**Scientist:** What surface does this nanobody cover on its target, the ArnR1-like winged helix-turn-helix domain-containing protein from Thermoplasmata?

The target sequence is MEEGFIISNKIRKAVFIEIASGEKSLSRMIKKHHLIEQAAKNAIEELKEHGLIEEKEDGYVLTELGKKIYGKLKGSETL

The starting nanobody is EVQLVESGGGLVQPGRSLTLSCAASGFSIRFDTSGWYRQAPGKQRELVAAILLELTKYADSVKGRFTISRDNAKNSIYLQMNSLRPEDTALYYCAIQDYGGYDGKPGPSKIYWGQGTQVTVSS

In silico complex, binder last:
Amino acid sequence: MEEGFIISNKIRKAVFIEIASGEKSLSRMIKKHHLIEQAAKNAIEELKEHGLIEEKEDGYVLTELGKKIYGKLKGSETL
Amino acid sequence: EVQLVESGGGLVQPGRSLTLSCAASGFSIRFDTSGWYRQAPGKQRELVAAILLELTKYADSVKGRFTISRDNAKNSIYLQMNSLRPEDTALYYCAIQDYGGYDGKPGPSKIYWGQGTQVTVSS
């Protein structure tokens, strides 16, 4: 369920994986991937609402649920 | 239309290196999983390496010897193959999984395959 939620939207997928890889700054994610700012903000809010990420003092990190789902994505066949 | 063009295969001696390339056209590879697969005679096709954004995955048999990379500006993926062995002999395929949409709408789910490039490692 949460895996499908992440991968079904390309911007949500990119933001989630960037955060999982250690990127804390939404502005750097937007610049790196040429994202529309509002689309990136929407992805953040959706990921927070689903309990996959949380905001810390210095940016975004995965929750424990987010870490679990990321592990499943890493372990799956990509095709 | 989407096209994937592999290149870089050939006949090499054990211990040598090759770099495979896959140029994609008609489709941006930035947000989708790209990968290399191989099929040796009498064997099933197997995943060699995959890349999605910062995430990479390798078959155990190639870990430490092969490196997948991506160049978004050239819309291309690469496979650096070092310390080649006879068991690496296979037809190597580039693949890209187009999955998901934008703005919350589901997109199509398709897998694009190249025609393959032969790698033969032999004395």

**Colleague:** It covers a largely helical face, mixing lysines with nonpolar side chains, and the C-terminal tail. Binder Phe31 rests among target Lys10, Ile11, Ala14, His33 and Leu35. Binder Asp32 and Asp98 form salt bridges with target Lys10, while binder Leu52 and Leu53 cover target Ile17.

All structures and outcomes here are computed predictions, not measurements. Numbering runs sequentially along each chain, without an antibody scheme. Each mutant alters the incumbent, the best binder design so far.

**Scientist:** What happens with Ala50Gln in CDR2 and Tyr102Val in CDR3?

**Colleague:** Predicted affinity falls, so the starting design stays. Ala50 has no stable target contact, but Tyr102 lies against target Lys10 and Ile11. Valine may be too short to replace that ring, though the mutant cannot be placed reliably and either substitution could be responsible.

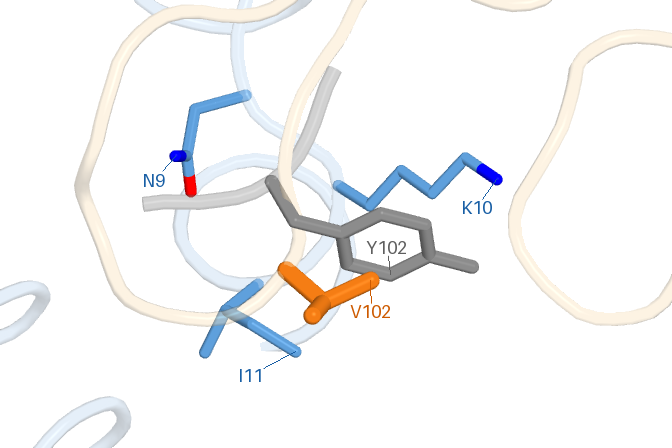
Tyr102Val is shown with the old side chain gray, the new one orange, and target Asn9, Lys10 and Ile11 blue. Each close-up shows one of several predicted models, with close polar atoms joined by dashes; a bond that most other predictions lack is treated as absent in the text.

**Scientist:** And Gln97His in CDR3?

**Colleague:** It is predicted to be harmful and is dropped. Glutamine leans on target Leu79 at the tail's end. A rigid ring may fit there less easily, but the histidine's contacts are uncertain.

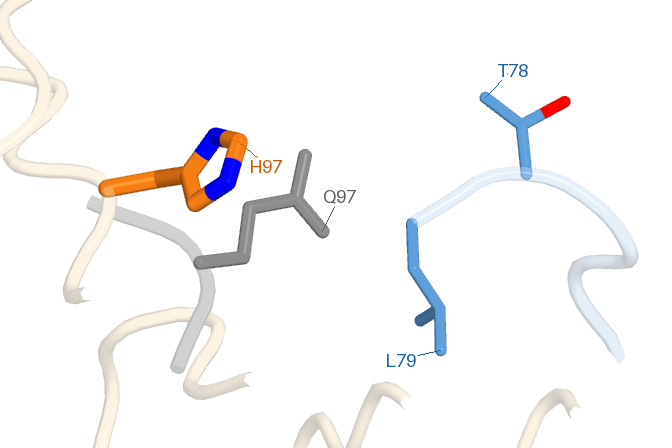
Gln97His appears beside target Thr78 and Leu79.

**Scientist:** What about Lys57Thr in CDR2?

**Colleague:** It scores below the incumbent. Lysine hydrogen-bonds to the backbone of target Gly75 and Ser76. Threonine probably lacks that reach, although no dependable structure confirms it.

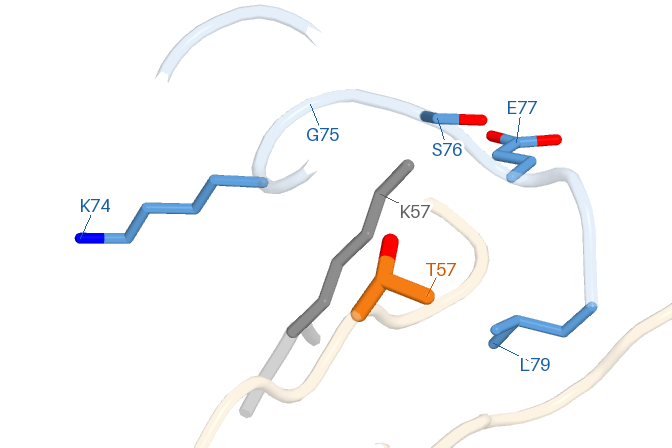
Lys57Thr is drawn with target Gly75, Ser76 and their neighbours.

**Scientist:** How do Arg30Glu, Glu54Gln and Tyr99Thr fare, one in each CDR?

**Colleague:** Predicted affinity rises, and this becomes the incumbent. Glu54 has a salt bridge to target Lys32 but sits near the like charge of target Glu18. Neutral glutamine gives up the bridge and hydrogen-bonds to Glu18, plausibly relieving repulsion. Position 30 trades a hydrogen bond to target Lys32's backbone for one to target His33. Thr99 keeps contact with target Ile7 and adds backbone hydrogen bonds to target Lys10 and Lys13. The credit cannot be divided among them.

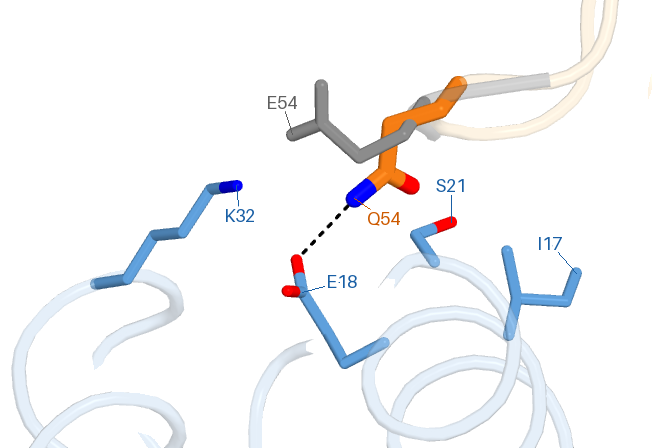
Glu54Gln is shown with target Ile17, Glu18, Ser21 and Lys32.

**Scientist:** What about Ser28Asn and Glu30Arg in CDR1, with Gln54Gly and Leu55Ile in CDR2?

**Colleague:** Predicted affinity is about unchanged, so the incumbent stays. Position 28 has no lasting contact either way. Arg30 again bonds to target Lys32's backbone, touching target His33 without the hydrogen bond, and Gly54 loses the bond to target Glu18. Ile55 adds target Ile17 to leucine's partners, target Tyr70 and Lys74. Gains and losses may cancel.

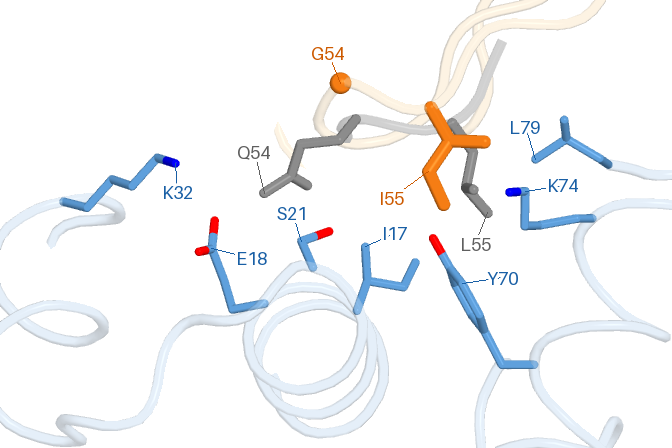
Leu55Ile and Gln54Gly appear with target Ile17, Glu18, Tyr70 and Lys74.

**Scientist:** And Lys57Leu with Gln97Tyr?

**Colleague:** That is expected to be a much weaker binder. Leucine cannot make lysine's hydrogen bond to the backbone of target Ser76, and tyrosine adds bulk where Gln97 only grazes target Leu79. The tail may be poorly accommodated, but the mutant's placement is unresolved.

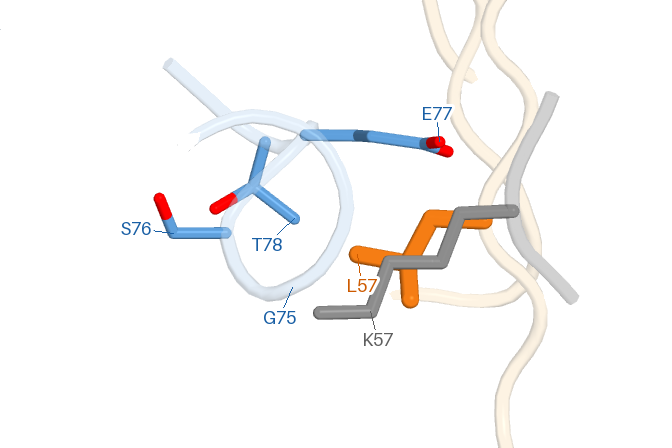
Lys57Leu is drawn beside target Gly75 through Thr78.

**Scientist:** What do Phe31Tyr in CDR1, Gln54Tyr and Leu55Tyr do?

**Colleague:** Predicted affinity decreases sharply. Tyr31 would bring a hydroxyl into Phe31's seat by target Ala14 and Leu35. The other rings replace a hydrogen-bond partner of target Glu18 and a leucine against target Tyr70 and Lys74. Crowding or buried polarity could explain it, though there is no trustworthy arrangement to inspect.

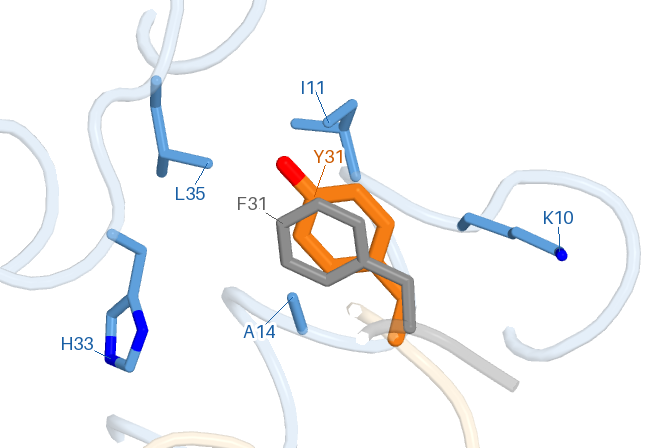
Phe31Tyr appears among target Lys10, Ile11, Ala14, His33 and Leu35.

**Scientist:** How about Phe31Val and Ser34Arg in CDR1, with Leu52Trp in CDR2?

**Colleague:** The mutant scores far below the incumbent. Valine removes Phe31's broad contact surface, arginine adds a long charged chain near target Leu79, and tryptophan enlarges a residue already against target Lys13 and Ile17. Any might spoil the fit; the new contacts remain unknown.

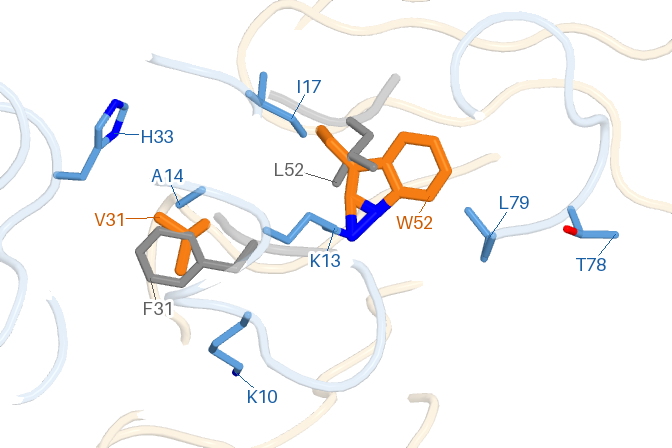
Phe31Val and Leu52Trp are shown with target Lys10, Lys13, Ala14, Ile17 and His33.

**Scientist:** And Leu52Val with Gly100Phe, Gly104Ala and Ile111Asn in CDR3?

**Colleague:** Together they are predicted to be very harmful. Valine shortens the side chain meeting target Lys13 and Ile17. Both glycines skim the target near its Asn9, and Ile111 brushes target Leu79. The loop may need glycine's smallness or flexibility, but without a reliable complex that is conjecture.

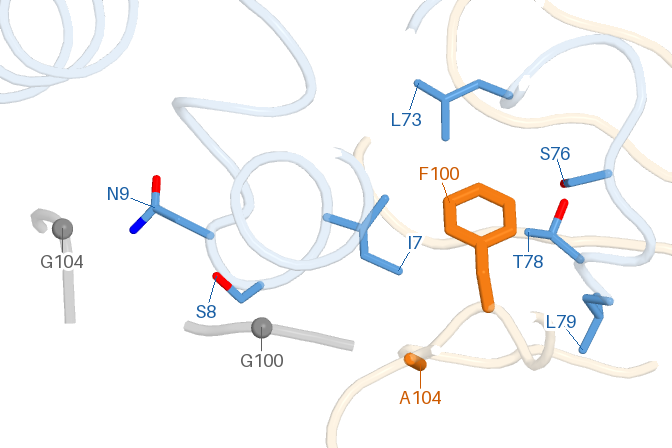
Gly100Phe and Gly104Ala are laid onto the earlier design's pose, with target residues including Ile7, Ser8 and Asn9.

**Scientist:** What about Leu55Ile with Gly107Val in CDR3?

**Colleague:** Predicted affinity increases, and both carry forward. Ile55 keeps target Tyr70 and Lys74 and also reaches target Ile17 and Leu79, suggesting that its branching suits this nonpolar patch. Val107 loses glycine's faint touch on target Ser8. Elsewhere, binder Gln54 gains target Ser21 and binder Phe31 loses target Leu35. Neither substitution is isolated, so a change in loop shape could also matter.

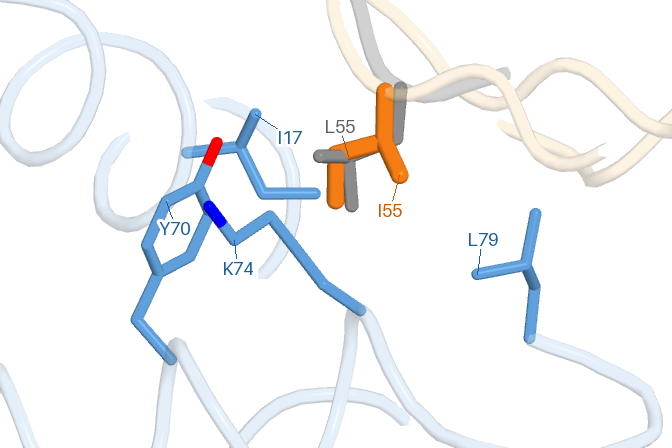
Leu55Ile is drawn with target Ile17, Tyr70, Lys74 and Leu79.

**Scientist:** And Gly101Thr alone, in CDR3?

**Colleague:** It scores above the incumbent and replaces it. Both residues make backbone-to-backbone hydrogen bonds with target Ser8 and Lys10, so the local contacts do not explain the gain. Threonine may steady the loop, and binder Phe31 picks up contact with target Ile11.

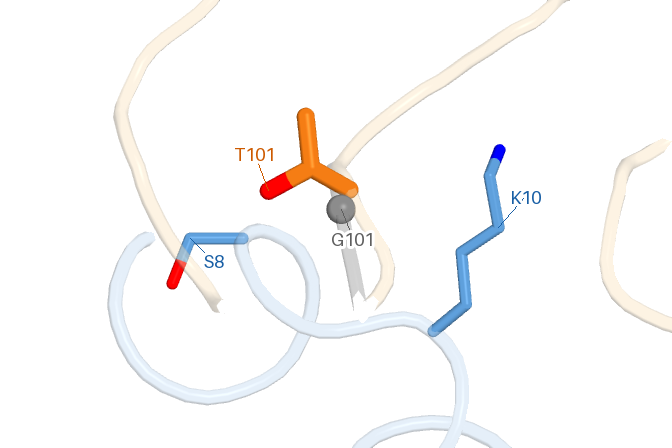
Gly101Thr appears beside target Ser8 and Lys10.

**Scientist:** What comes of Thr33Pro in CDR1 with Lys57Arg?

**Colleague:** Predicted affinity falls steeply. Proline retains threonine's contact with target Leu79, and arginine settles against target Glu77 where lysine only brushes the tail. Those contacts offer little explanation, though proline might strain the CDR1 backbone.

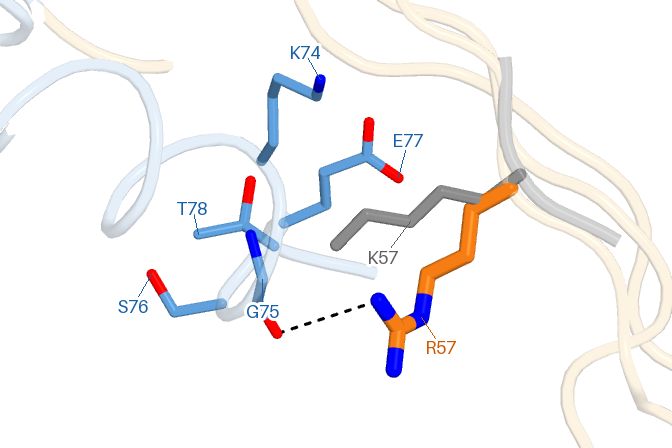
Lys57Arg is shown along target Lys74 through Thr78.

**Scientist:** And Gln54Asp with Thr101Gly?

**Colleague:** A far weaker binder is expected. Asp54 forms a salt bridge to target Lys32, but loses contact with target Ser21 and replaces the hydrogen bond to target Glu18 with likely repulsion. Gly101 keeps its backbone bonds yet undoes a favourable substitution, so aspartate cannot take all the blame.

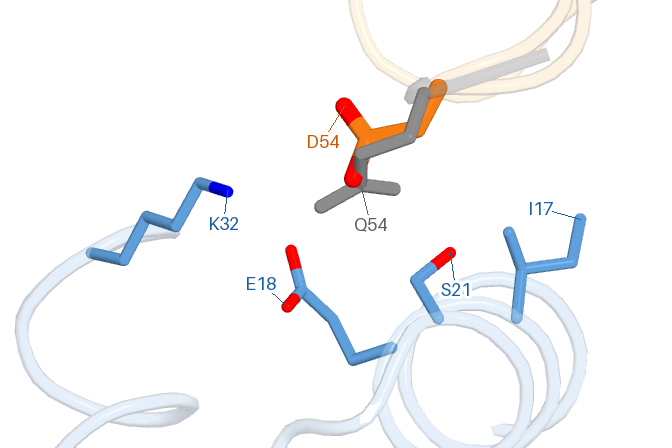
Gln54Asp appears with target Ile17, Glu18, Ser21 and Lys32.

**Scientist:** How do Ile55Leu, Gln97His, Thr99Tyr and Thr101Gly fare?

**Colleague:** They score far below the incumbent. Leu55 touches target Lys74 and Leu79 but loses target Ile17 and Tyr70. His97 leaves target Leu79 and merely grazes target Thr78. Binder positions 99 and 100 lose backbone hydrogen bonds to target Lys10, although Gly101 keeps its own, and framework Tyr37 loses target Leu79. The damage seems distributed.

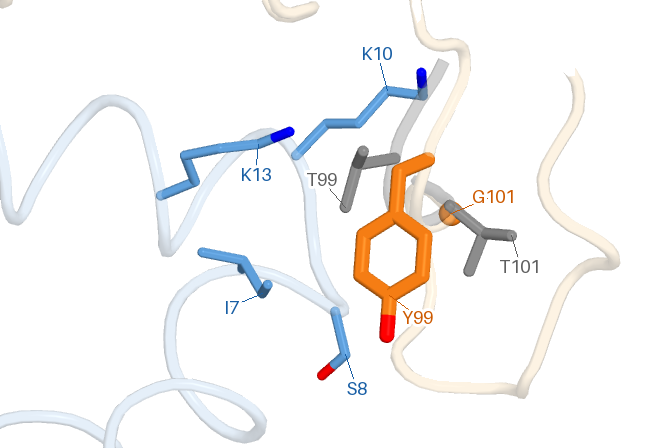
Thr99Tyr and Thr101Gly are drawn with target Ile7, Ser8, Lys10 and Lys13.

**Scientist:** What about Gly35Val in CDR1, with Gln97Lys, Lys105Ser and Val107Ser in CDR3?

**Colleague:** The set is predicted to be helpful and is kept. Where glutamine rests on target Leu79, Lys97 hydrogen-bonds to the backbone of target Glu77 and Leu79; its long, amine-tipped chain plausibly suits exposed backbone oxygens. Binder Leu52, Ile55 and Lys57 now meet Leu79 as binder Tyr37 releases it. Val35 loses glycine's light touch there, and positions 105 and 107 still lack stable contacts, though they could contribute indirectly.

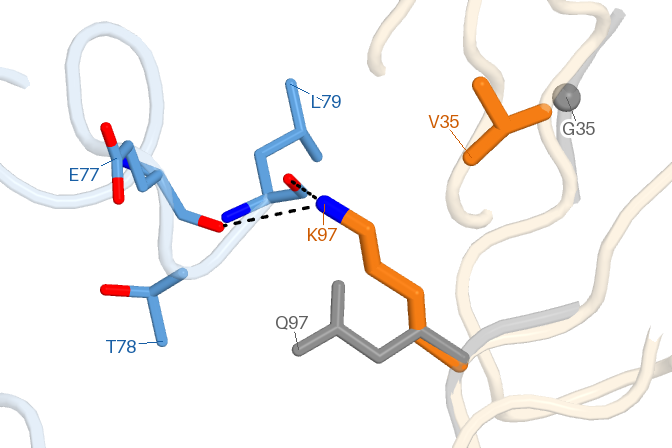
Gln97Lys and Gly35Val appear with target Glu77, Thr78 and Leu79.

**Scientist:** And Glu30Leu with Gln54Leu?

**Colleague:** Predicted affinity decreases greatly. Leu30 hardly reaches target His33, glutamate's hydrogen-bond partner. Leu54 stays against target Ser21 but cannot bond to target Glu18. Losing both polar links together is a plausible cause.

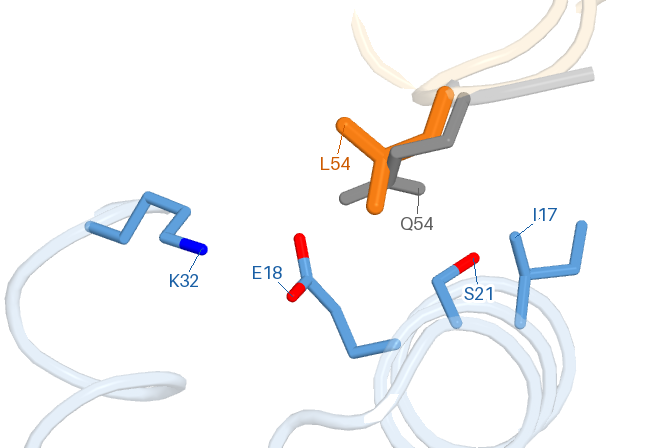
Gln54Leu is shown with target Ile17, Glu18, Ser21 and Lys32.

**Scientist:** What about Leu53Phe in CDR2 with Thr101Gly?

**Colleague:** Predicted affinity falls. Phe53 adds target Lys13 and His33 to leucine's contacts with target Ala14 and Ile17. However, binder Gln54 switches its hydrogen bond from target Glu18 to target Ile17's backbone, binder Phe31 loses target Ile11, and Gly101 lacks the bond to target Ser8. The ring may displace its neighbours, or losing threonine may account for the decline.

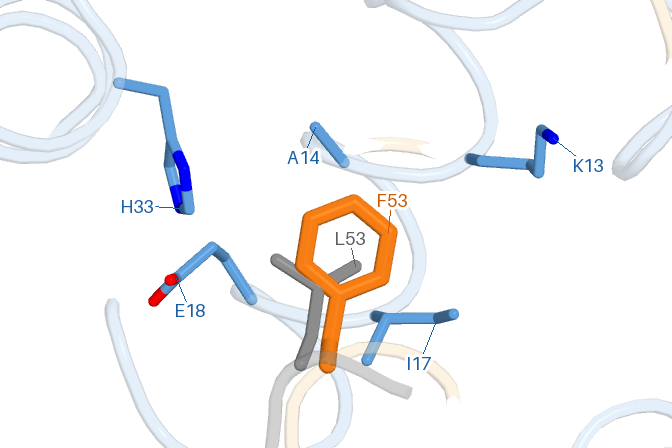
Leu53Phe is drawn among target Lys13, Ala14, Ile17, Glu18 and His33.

**Scientist:** Which design is best overall?

**Colleague:** The incumbent carrying Arg30Glu, Gly35Val, Glu54Gln, Leu55Ile, Gln97Lys, Tyr99Thr, Gly101Thr, Lys105Ser and Gly107Ser. It is expected to be a much stronger binder than the start, and its interface is confidently modelled.

Its sequence is EVQLVESGGGLVQPGRSLTLSCAASGFSIEFDTSVWYRQAPGKQRELVAAILLQITKYADSVKGRFTISRDNAKNSIYLQMNSLRPEDTALYYCAIKDTGTYDGSPSPSKIYWGQGTQVTVSS

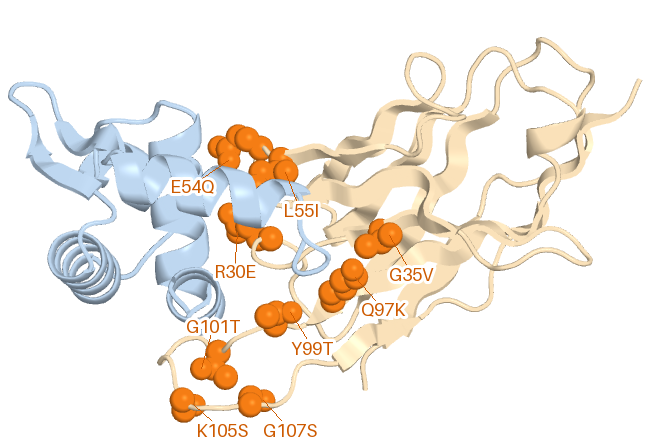
The whole complex shows the target pale blue, the binder pale orange, and side chains differing from the start as orange spheres.

**Scientist:** So what does this target want from a binder?

**Colleague:** The predictions favour a nonpolar core, with binder Phe31, Leu52, Leu53 and Ile55 covering target Ile11, Ala14, Ile17, Tyr70 and Leu79. Acidic binder Asp32 and Asp98 meet the target's lysines. In CDR3, Thr99, Gly100 and Thr101 supply backbone hydrogen bonds around target Lys10, with Tyr102's ring alongside.

They also favour polar partners: binder Glu30 for target His33, neutral Gln54 for target Glu18, and Lys97 for the tail's backbone. Only Gly101Thr shows its benefit in isolation.

They disfavour histidine at binder position 97 and threonine at 57. With less certainty, since those substitutions come in groups, they argue against negative charge at 54, leucines at 30 and 54, proline at 33, replacing Phe31, and large rings in place of the aliphatic side chains of CDR2.